# Editing an antibody Fv against an HPr phosphocarrier protein

The site on this HPr family phosphocarrier protein from Eubacteriales poses a mixed chemical problem. Methionines and an isoleucine form an exposed nonpolar patch on a helix, with arginines, lysines and a histidine nearby. An antibody has to cover the greasy part while accommodating polar neighbours that are costly to take out of water.

Target sequence: MKQLEFTIVDPLGIHARPAGQLCKAVGTMGSAVKLAAGEKEVDARRIMSVMGLGIKGGATVRFTLEGESEEADAEKLAATLQEIGLV

Starting Fv: VH: QVQLVQSGAEVKKPGASVKVSCKAFGYTFTDYYIHWVRQAPGQGLEWVGWIDPEDGDTKYAQKFQGRVTMTRDTSISTAYMELSRLRSDDTAVYYCARQQVYGEYLYMDVWGQGTMVTVSS VL: DIQMTQSPSSVSASVGDRVTIACRASQDVGNSLNWYQQRPGKAPQLLIYAADNLESGVPSRFSGSGSGTDFTLTINSLQPEDFATYYCQQMEFPPFTFGGGTKLEIK

The predicted pose of the binder on its target:
């Protein structure tokens, strides 16, 4: 299990465009990836579940990765979040 | 052919509940989100919420929080919307619709025929 | 919540006319704007997704344009079957709100 925290810098939060880009990237990973905001945690491969968290700009979010490739996938996830401008 | 078929019209008294069904045909039910949208007589379209048929996760418009419950039965490819504590302004046609995705863009490509729910004393 | 404002609320036109319908979002929704047609007594049907992509089977006389906050649906050479109500919808930010509709009537 690998957990990462990020502060969302996109002033509009996680809306459809960045959510779709994130979910596409997560879908290529071997790990099970979950995204949490506060007490709610969702499957990060499901675009509407991600959007349903209502994550705003400035929010702190937590990803949980679990699987044999979790270390590599965590590095890929961090790079992806920066590339799409969420962090 | 892809199709959503909804249950028949309902007449209810204020304070009751209604459960509308939406059966999917011609595609893998768990691969696509289902949205619910309603339309009061002579009015426009109002988004109620969505359900993820794969794991049952839901999101509701704030207006309906606490009164709406969306569920599904994957064994019969059917989504449900239950609305409780009905009042006269809940009178509307209730539609289910399948979400499609193109890249990061979302849209509702297939709609059920609608279910008229009438709430009257 | 994002307000979607359509104008006009109704329009009367003749067969063969060119009709434009406007949709304005209260904030930037990028290209996440869909158009639906609803004929009297029927369910809505998708016409255009992502601002300007025609759904399969939709006649080429329909087109969409715009991005951000201002969007337009255009019907070139209006046909009798185009008598309907048209709704825009943003799907960038939940709740996924619709415009108030534009009723197109035949003169």
């Amino acid at each position: 299990m690998k957990q990462l925290e990020f502060t969302i810098v996109d002033p509009l939060g996680i809306h459809a465009r960045p959510a779709g880009q994130l979910c596409k990237a997560v879908g290529t990973m071997g790990s099970a990836v979950k995204l949490a905001a506060g007490e709610k945690e969702v499957d990060a491969r499901r675009i509407m579940s991600v959007m349903g968290l209502g994550i705003k700009g400035g929010a702190t979010v937590r990803f949980t990765l679990e699987g044999e490739s979790e270390e590599a996938d965590a590095e890929k996830l961090a790079a992806t979040l920066q590339e799409i401008g969420l962090v | 052919q892809v199709q959503l078929v909804q249950s028949g019209a309902e007449v209810k008294k204020p304070g009751a509940s209604v459960k509308v069904s939406c059966k999917a045909f011609g595609y893998t039910f768990t691969d696509y989100y289902i949205h619910w949208v309603r339309q009061a007589p002579g009015q426009g379209l109002e988004w109620v919420g969505w359900i993820d048929p794969e794991d049952g996760d839901t999101k509701y418009a704030q207006k309906f929080q606490g009164r709406v419950t969306m569920t599904r039965d994957t064994s019969i490819s059917t989504a449900y919307m239950e609305l409780s504590r009905l009042r006269s302004d809940d009178t509307a046609v209730y539609y289910c619709a399948r979400q499609q995705v193109y890249g990061e863009y979302l849209y509702m490509d297939v709609w059920g025929q609608g279910t008229m729910v009438t709430v009257s004393s | 919540d994002i307000q979607m404002t359509q104008s006009p609320s109704s329009v009367s036109a003749s067969v063969g006319d060119r009709v434009t319908i406007a949709c304005r979002a209260s904030q930037d929704v990028g290209n996440s704007l869909n158009w639906y047609q609803q004929r009297p007594g029927k369910a809505p049907q998708l016409l255009i997704y992502a601002a300007d992509n025609l759904e399969s089977g939709v006649p080429s006389r329909f087109s969409g344009s715009g991005s951000g906050t201002d969007f337009t649906l255009t019907i070139n050479s209006l046909q009798p079957e185009d008598f309907a109500t048209y709704y825009c919808q943003q799907m960038e930010f939940p709740p996924f709100t619709f415009g108030g509709g534009t009723k197109l009537e035949i003169k």

All structures and binding effects here come from prediction, with nothing measured at the bench. Numbering runs sequentially along each chain and follows no antibody scheme.

In the starting model, which is our first working design, heavy-chain Y33, W50 and Q99 and light-chain F96 surround target M48. Heavy-chain D52 and D57 pair with target R46 and K40, while light-chain E92 and F93 meet the region around target H15.

## Heavy-chain Y to D at position 33 and L to F at position 106

If these edits are introduced, the predicted verdict is a large impairment of binding. Heavy-chain Y33, in CDR-H1, lies against target R46 and M48 and hydrogen-bonds to the backbone of I47 and M48. Heavy-chain L106, in CDR-H3, only grazes the nonpolar patch. The variant cannot be placed reliably, and this pair alone cannot apportion the blame.

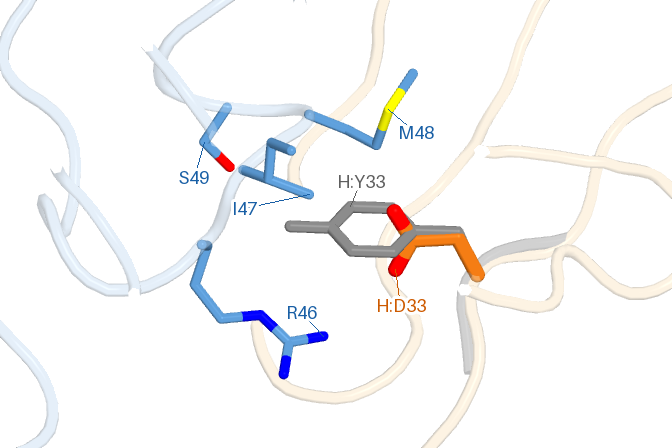
Heavy-chain Y to D at position 33, laid onto the earlier pose beside target R46 to S49, with the old side chain gray, the new one orange and the target blue. Only one of the repeated predictions is pictured each time, with dashes for its possible hydrogen bonds; the description keeps to bonds found in a majority of the models.

## Heavy-chain Y to F at position 33 and light-chain F to Y at position 96

According to the prediction, this variant binds far worse than the working design. Heavy-chain position 33 loses the hydroxyl that can bond to the target backbone, while light-chain position 96, in CDR-L3, gains one beside target M48 and M51. Either could hurt, but there is no dependable structure to inspect.

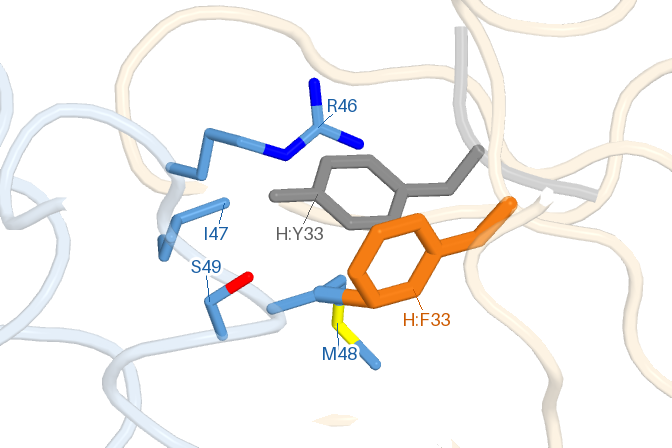
Heavy-chain Y to F at position 33, with target R46 to S49.

## Heavy-chain Y to D at position 33

Here the aspartate is examined alone, and modelled binding is greatly diminished. No convincing complex forms. Aspartate is probably too short to replace the tyrosine's ring contacts and hydrogen bonds, and a negative charge near target R46 apparently does not compensate.

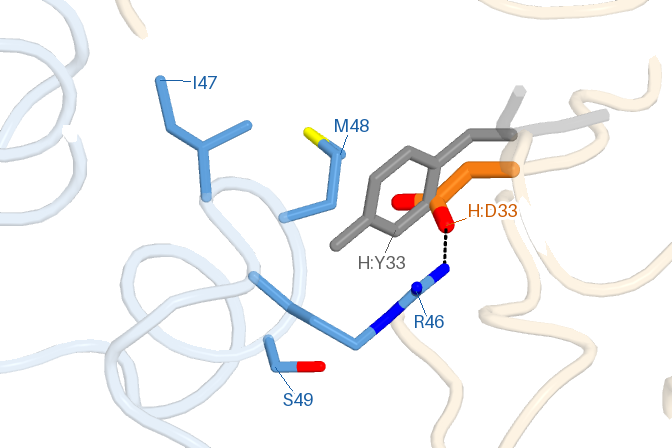
Heavy-chain Y to D at position 33, with target R46 to S49.

## Light-chain E to L at position 92

This edit is expected to render the Fv less potent at binding. Light-chain E92, in CDR-L3, hydrogen-bonds to target H15 and the backbone of A16 and R17, at the start of a helix, where a carboxylate is generally welcome. Leucine's side chain cannot accept hydrogen bonds, a plausible cause, although the variant's placement is uncertain.

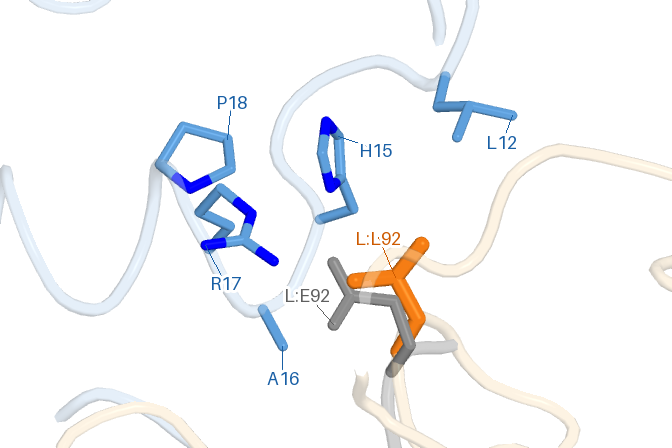
Light-chain E to L at position 92, with target H15, A16 and R17.

## Heavy-chain D to Y at position 57 and light-chain F to Y at position 96

When it comes to this pair, computed binding gets much worse. Heavy-chain D57, in CDR-H2, makes a salt bridge to target K40 and a hydrogen bond to S49. Tyrosine removes that charge, while the light-chain edit again brings a hydroxyl toward the target's methionines. The new contacts remain unresolved.

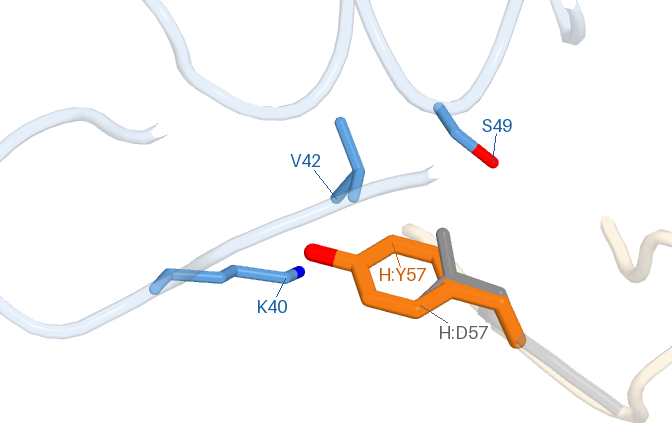
Heavy-chain D to Y at position 57, laid onto the earlier pose beside target K40, V42 and S49.

## Heavy-chain K to D at position 59

If this charge is reversed, the predicted verdict is essentially no change. The CDR-H2 lysine rests against target G52, whereas aspartate hardly reaches it, and heavy-chain W50 picks up contact with target S49. Charge seems to matter little here, and the working design keeps its lysine.

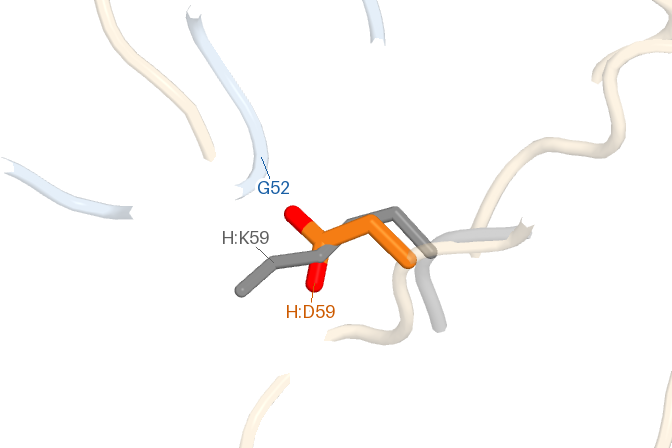
Heavy-chain K to D at position 59, with target G52.

## Heavy-chain Y to D at position 33 and Q to E at position 99

The prediction has this variant binding worse than the working design. Besides losing the tyrosine, it puts a charge on heavy-chain position 99, where CDR-H3 touches target M48. The setback is smaller than with the aspartate alone, but no trustworthy contacts are available to explain why.

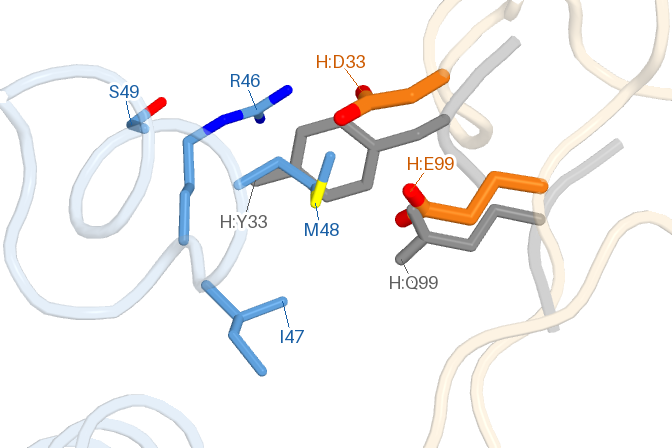
Heavy-chain Y to D at position 33 and Q to E at position 99, with target R46 to S49.

## Heavy-chain Y to R at position 33 and H to Y at position 35

Here two CDR-H1 edits are examined, and predicted binding falls sharply, with no settled orientation. Arginine could be repelled by target R46. Heavy-chain H35 only brushes target M48, and a larger ring there might crowd it.

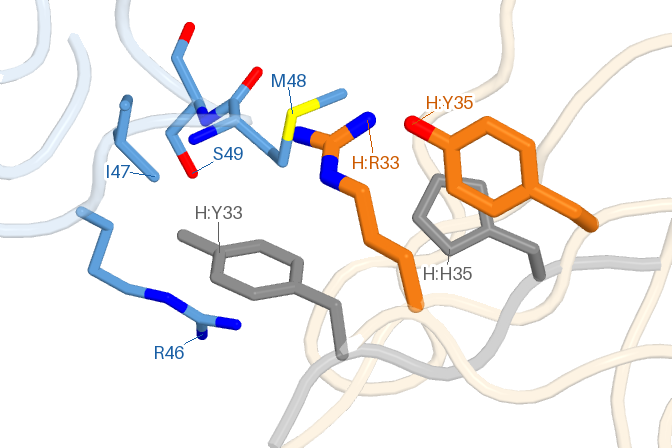
Heavy-chain Y to R at position 33 and H to Y at position 35, with target R46 to S49.

## Heavy-chain Y to F at position 33 and D to W at position 52

These edits are predicted to leave the Fv far less potent at binding. They remove both the tyrosine hydroxyl and the CDR-H2 carboxylate that pairs with target R46. The geometry is uncertain, but aromatic bulk appears a poor substitute for this set of polar contacts.

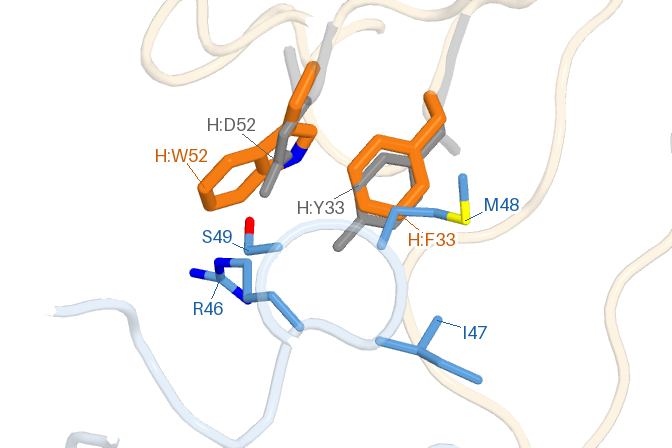
Heavy-chain Y to F at position 33 and D to W at position 52, with target R46 to S49.

## Heavy-chain Y to S at position 33 and light-chain F to H at position 93

With this pair, modelled binding gets worse. Serine keeps a hydroxyl but lacks tyrosine's reach. Light-chain F93 lies against target L12 and H15, where histidine would offer a more polar ring. Both may weaken packing, though the model gives no firm arrangement to check.

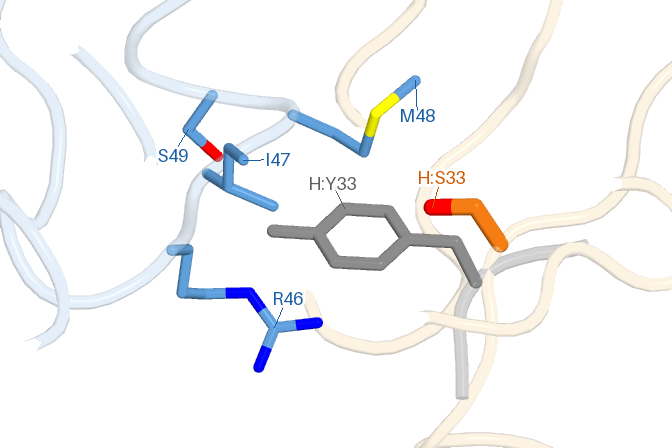
Heavy-chain Y to S at position 33, with target R46 to S49.

## Heavy-chain Y to L at position 33 and E to K at position 104

If both edits are made, the computed verdict is severe impairment, and the complex is poorly defined. Leucine cannot reproduce the tyrosine's hydrogen bonds. Heavy-chain E104, in CDR-H3, contacts target R17 and G20, so lysine could set like charges side by side.

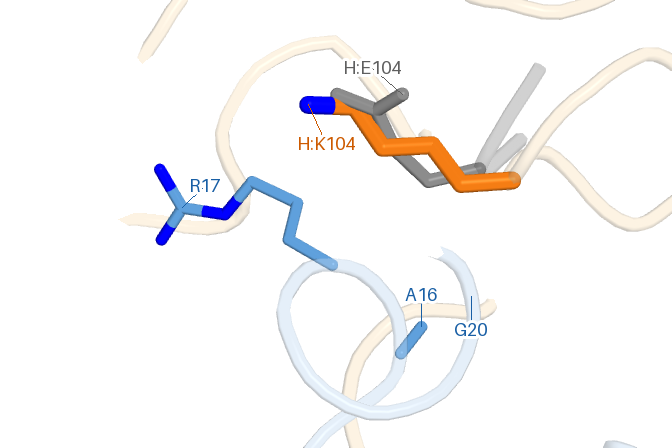
Heavy-chain E to K at position 104, with target A16, R17 and G20.

## Heavy-chain E to W at position 54

According to the prediction, this variant binds better than the working design. The CDR-H2 glutamate only skims target R46, whereas tryptophan settles against it. A broad indole suits arginine through both nonpolar and cation–π contact, and heavy-chain D52 already supplies a countercharge, which may be why a ring beats another acid. The edit is carried forward.

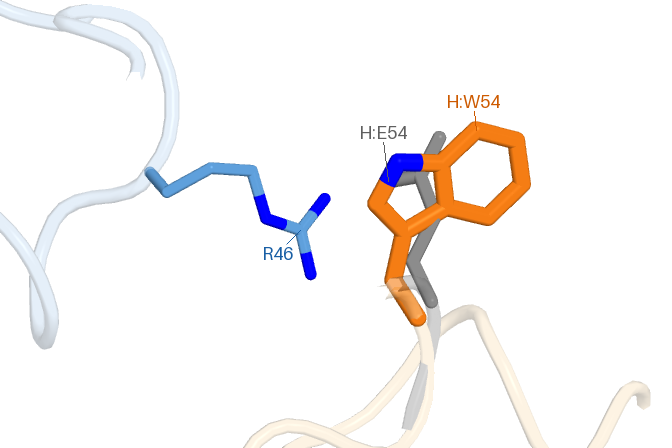
Heavy-chain E to W at position 54, with target R46.

## Heavy-chain D to Q at position 52 and Q to Y at position 99

Here an amide and a ring are examined together, and computed binding is greatly diminished. Heavy-chain Q52 cannot keep the salt bridge to target R46, and heavy-chain Y99 adds bulk beside target M48. Either may contribute, and the variant has no reliable placement.

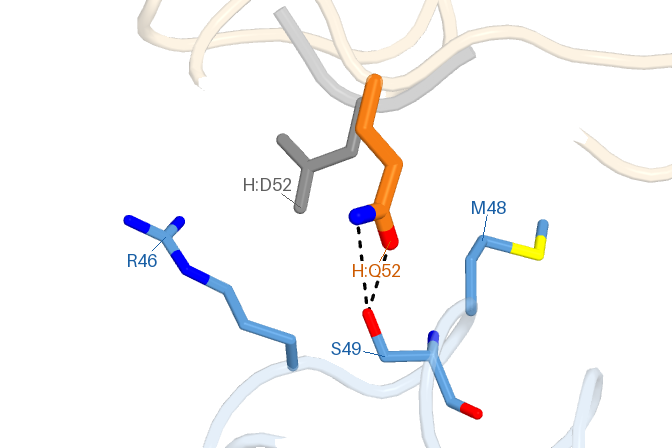
Heavy-chain D to Q at position 52, with target R46, M48 and S49.

## Light-chain F to Y at position 96

On its own, this edit is predicted to render the Fv far less potent at binding. Phenylalanine nestles against target M48 and M51, and one added hydroxyl leaves the model without a credible complex. Presumably there is no room or polar partner for it. This edit could be enough to explain both earlier pairs containing it.

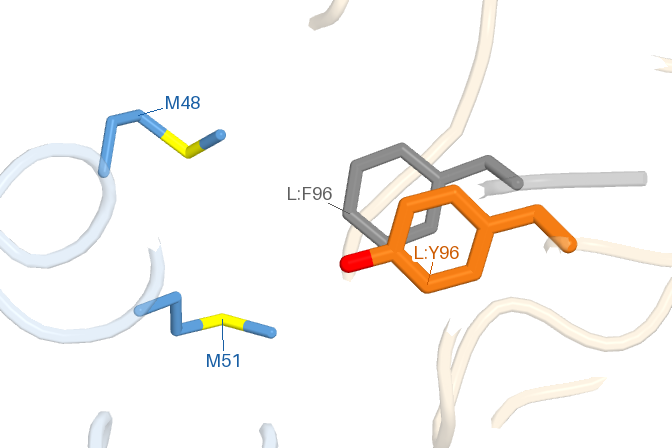
Light-chain F to Y at position 96, with target M48 and M51.

## Heavy-chain Q to E at position 100 and light-chain P to M at position 94

When it comes to these edits, predicted binding gets better, and both enter the working design. Light-chain M94 contacts target M51 as proline did, perhaps fitting it more flexibly. Heavy-chain position 100, previously without a steady contact, now just reaches target I47.

Elsewhere, heavy-chain T30 gains a backbone hydrogen bond to target R46, and heavy-chain Y33 adds bonds to the backbone of target R46 and S49 while losing its packing with I47. Heavy-chain D57 loses its bond to target S49, and heavy-chain E104 its packing with target R17. The interface seems to resettle, and neither edit can be credited alone.

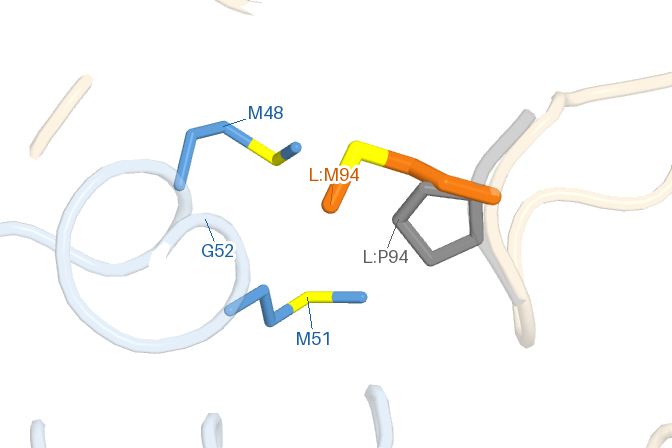
Light-chain P to M at position 94, with target M48, M51 and G52.

## Light-chain G to Y at position 30 and N to Y at position 31

If these tyrosines are introduced, the predicted verdict is improvement. Neither original CDR-L1 residue holds a steady contact. Now light-chain Y30 lies against target H15 and R17, and light-chain Y31 also meets that arginine. The added aromatic surface probably helps, though the two contributions are not separated. Both edits are kept.

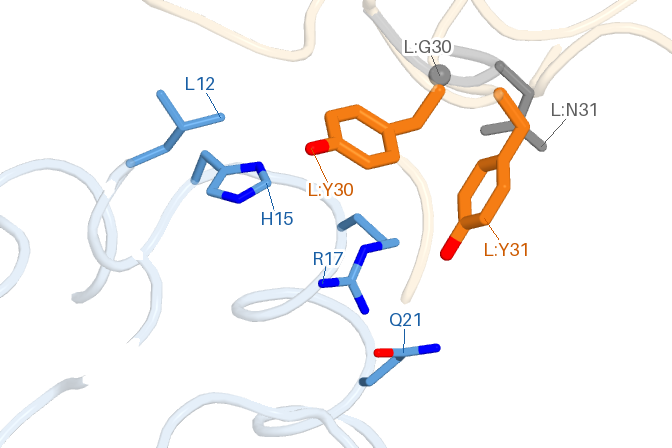
Light-chain G to Y at position 30 and N to Y at position 31, with target L12, H15, R17 and Q21.

## Heavy-chain Q to Y at position 99

The prediction has this variant binding far worse than the working design. Tyrosine reaches target I47 as well as M48, and heavy-chain H35 and W50 gain packing with target M48 and S49, respectively. However, hydrogen bonds disappear from heavy-chain T30, Y33 and D52 to target R46, the I47 backbone and S49, respectively. The ring may wedge that polar network apart. Glutamine stays.

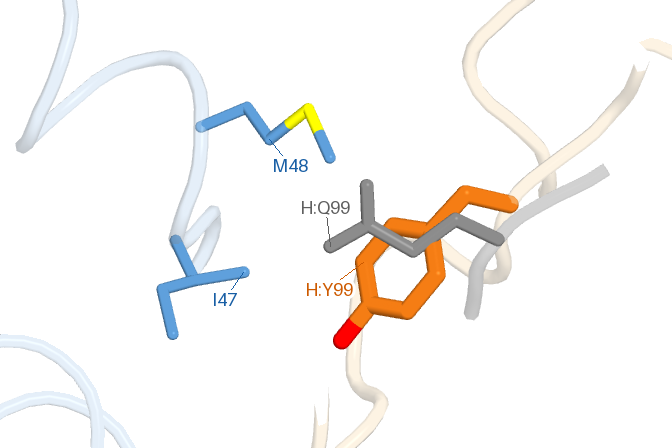
Heavy-chain Q to Y at position 99, with target I47 and M48.

## The final design and what the target asks for

The best design carries heavy-chain W54 and E100 with light-chain Y30, Y31 and M94. It is predicted to bind far better than the start, with a confidently modelled interface.

Final Fv: VH: QVQLVQSGAEVKKPGASVKVSCKAFGYTFTDYYIHWVRQAPGQGLEWVGWIDPWDGDTKYAQKFQGRVTMTRDTSISTAYMELSRLRSDDTAVYYCARQEVYGEYLYMDVWGQGTMVTVSS VL: DIQMTQSPSSVSASVGDRVTIACRASQDVYYSLNWYQQRPGKAPQLLIYAADNLESGVPSRFSGSGSGTDFTLTINSLQPEDFATYYCQQMEFMPFTFGGGTKLEIK

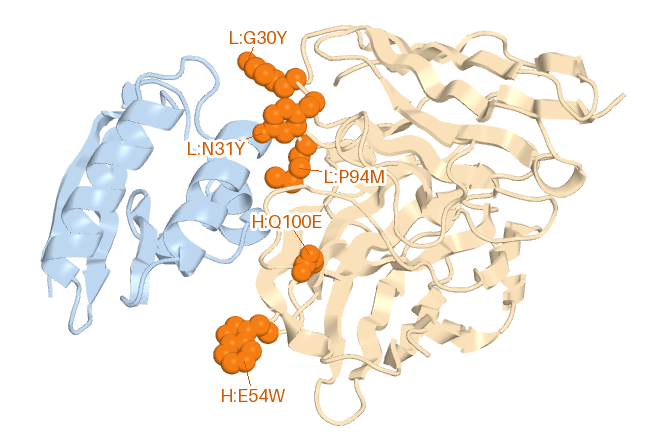
The final complex, with the target pale blue, the Fv pale orange and side chains that differ from the start as orange spheres.

The predictions favor a snug, largely nonpolar enclosure for target M48 and M51, formed by heavy-chain W50 and L106 and light-chain M94 and F96, with glutamine at heavy-chain position 99. Heavy-chain Y33 supplies both a ring and a hydroxyl that reaches the target backbone, and every variant replacing it fares worse.

Around that centre, they favor acids with defined partners: heavy-chain D52, D57 and E104 for target R46, K40 and K24, and light-chain E92 for target H15 and the adjoining backbone. Aromatic rings suit the rim, with heavy-chain W54 against target R46 and light-chain Y30 and Y31 together against target R17.

They argue against a hydroxyl at light-chain position 96, a bulky ring at heavy-chain position 99 and a nonpolar replacement at light-chain position 92. Extra packing looks most useful at the edge, where it can leave the central hydrogen bonds intact.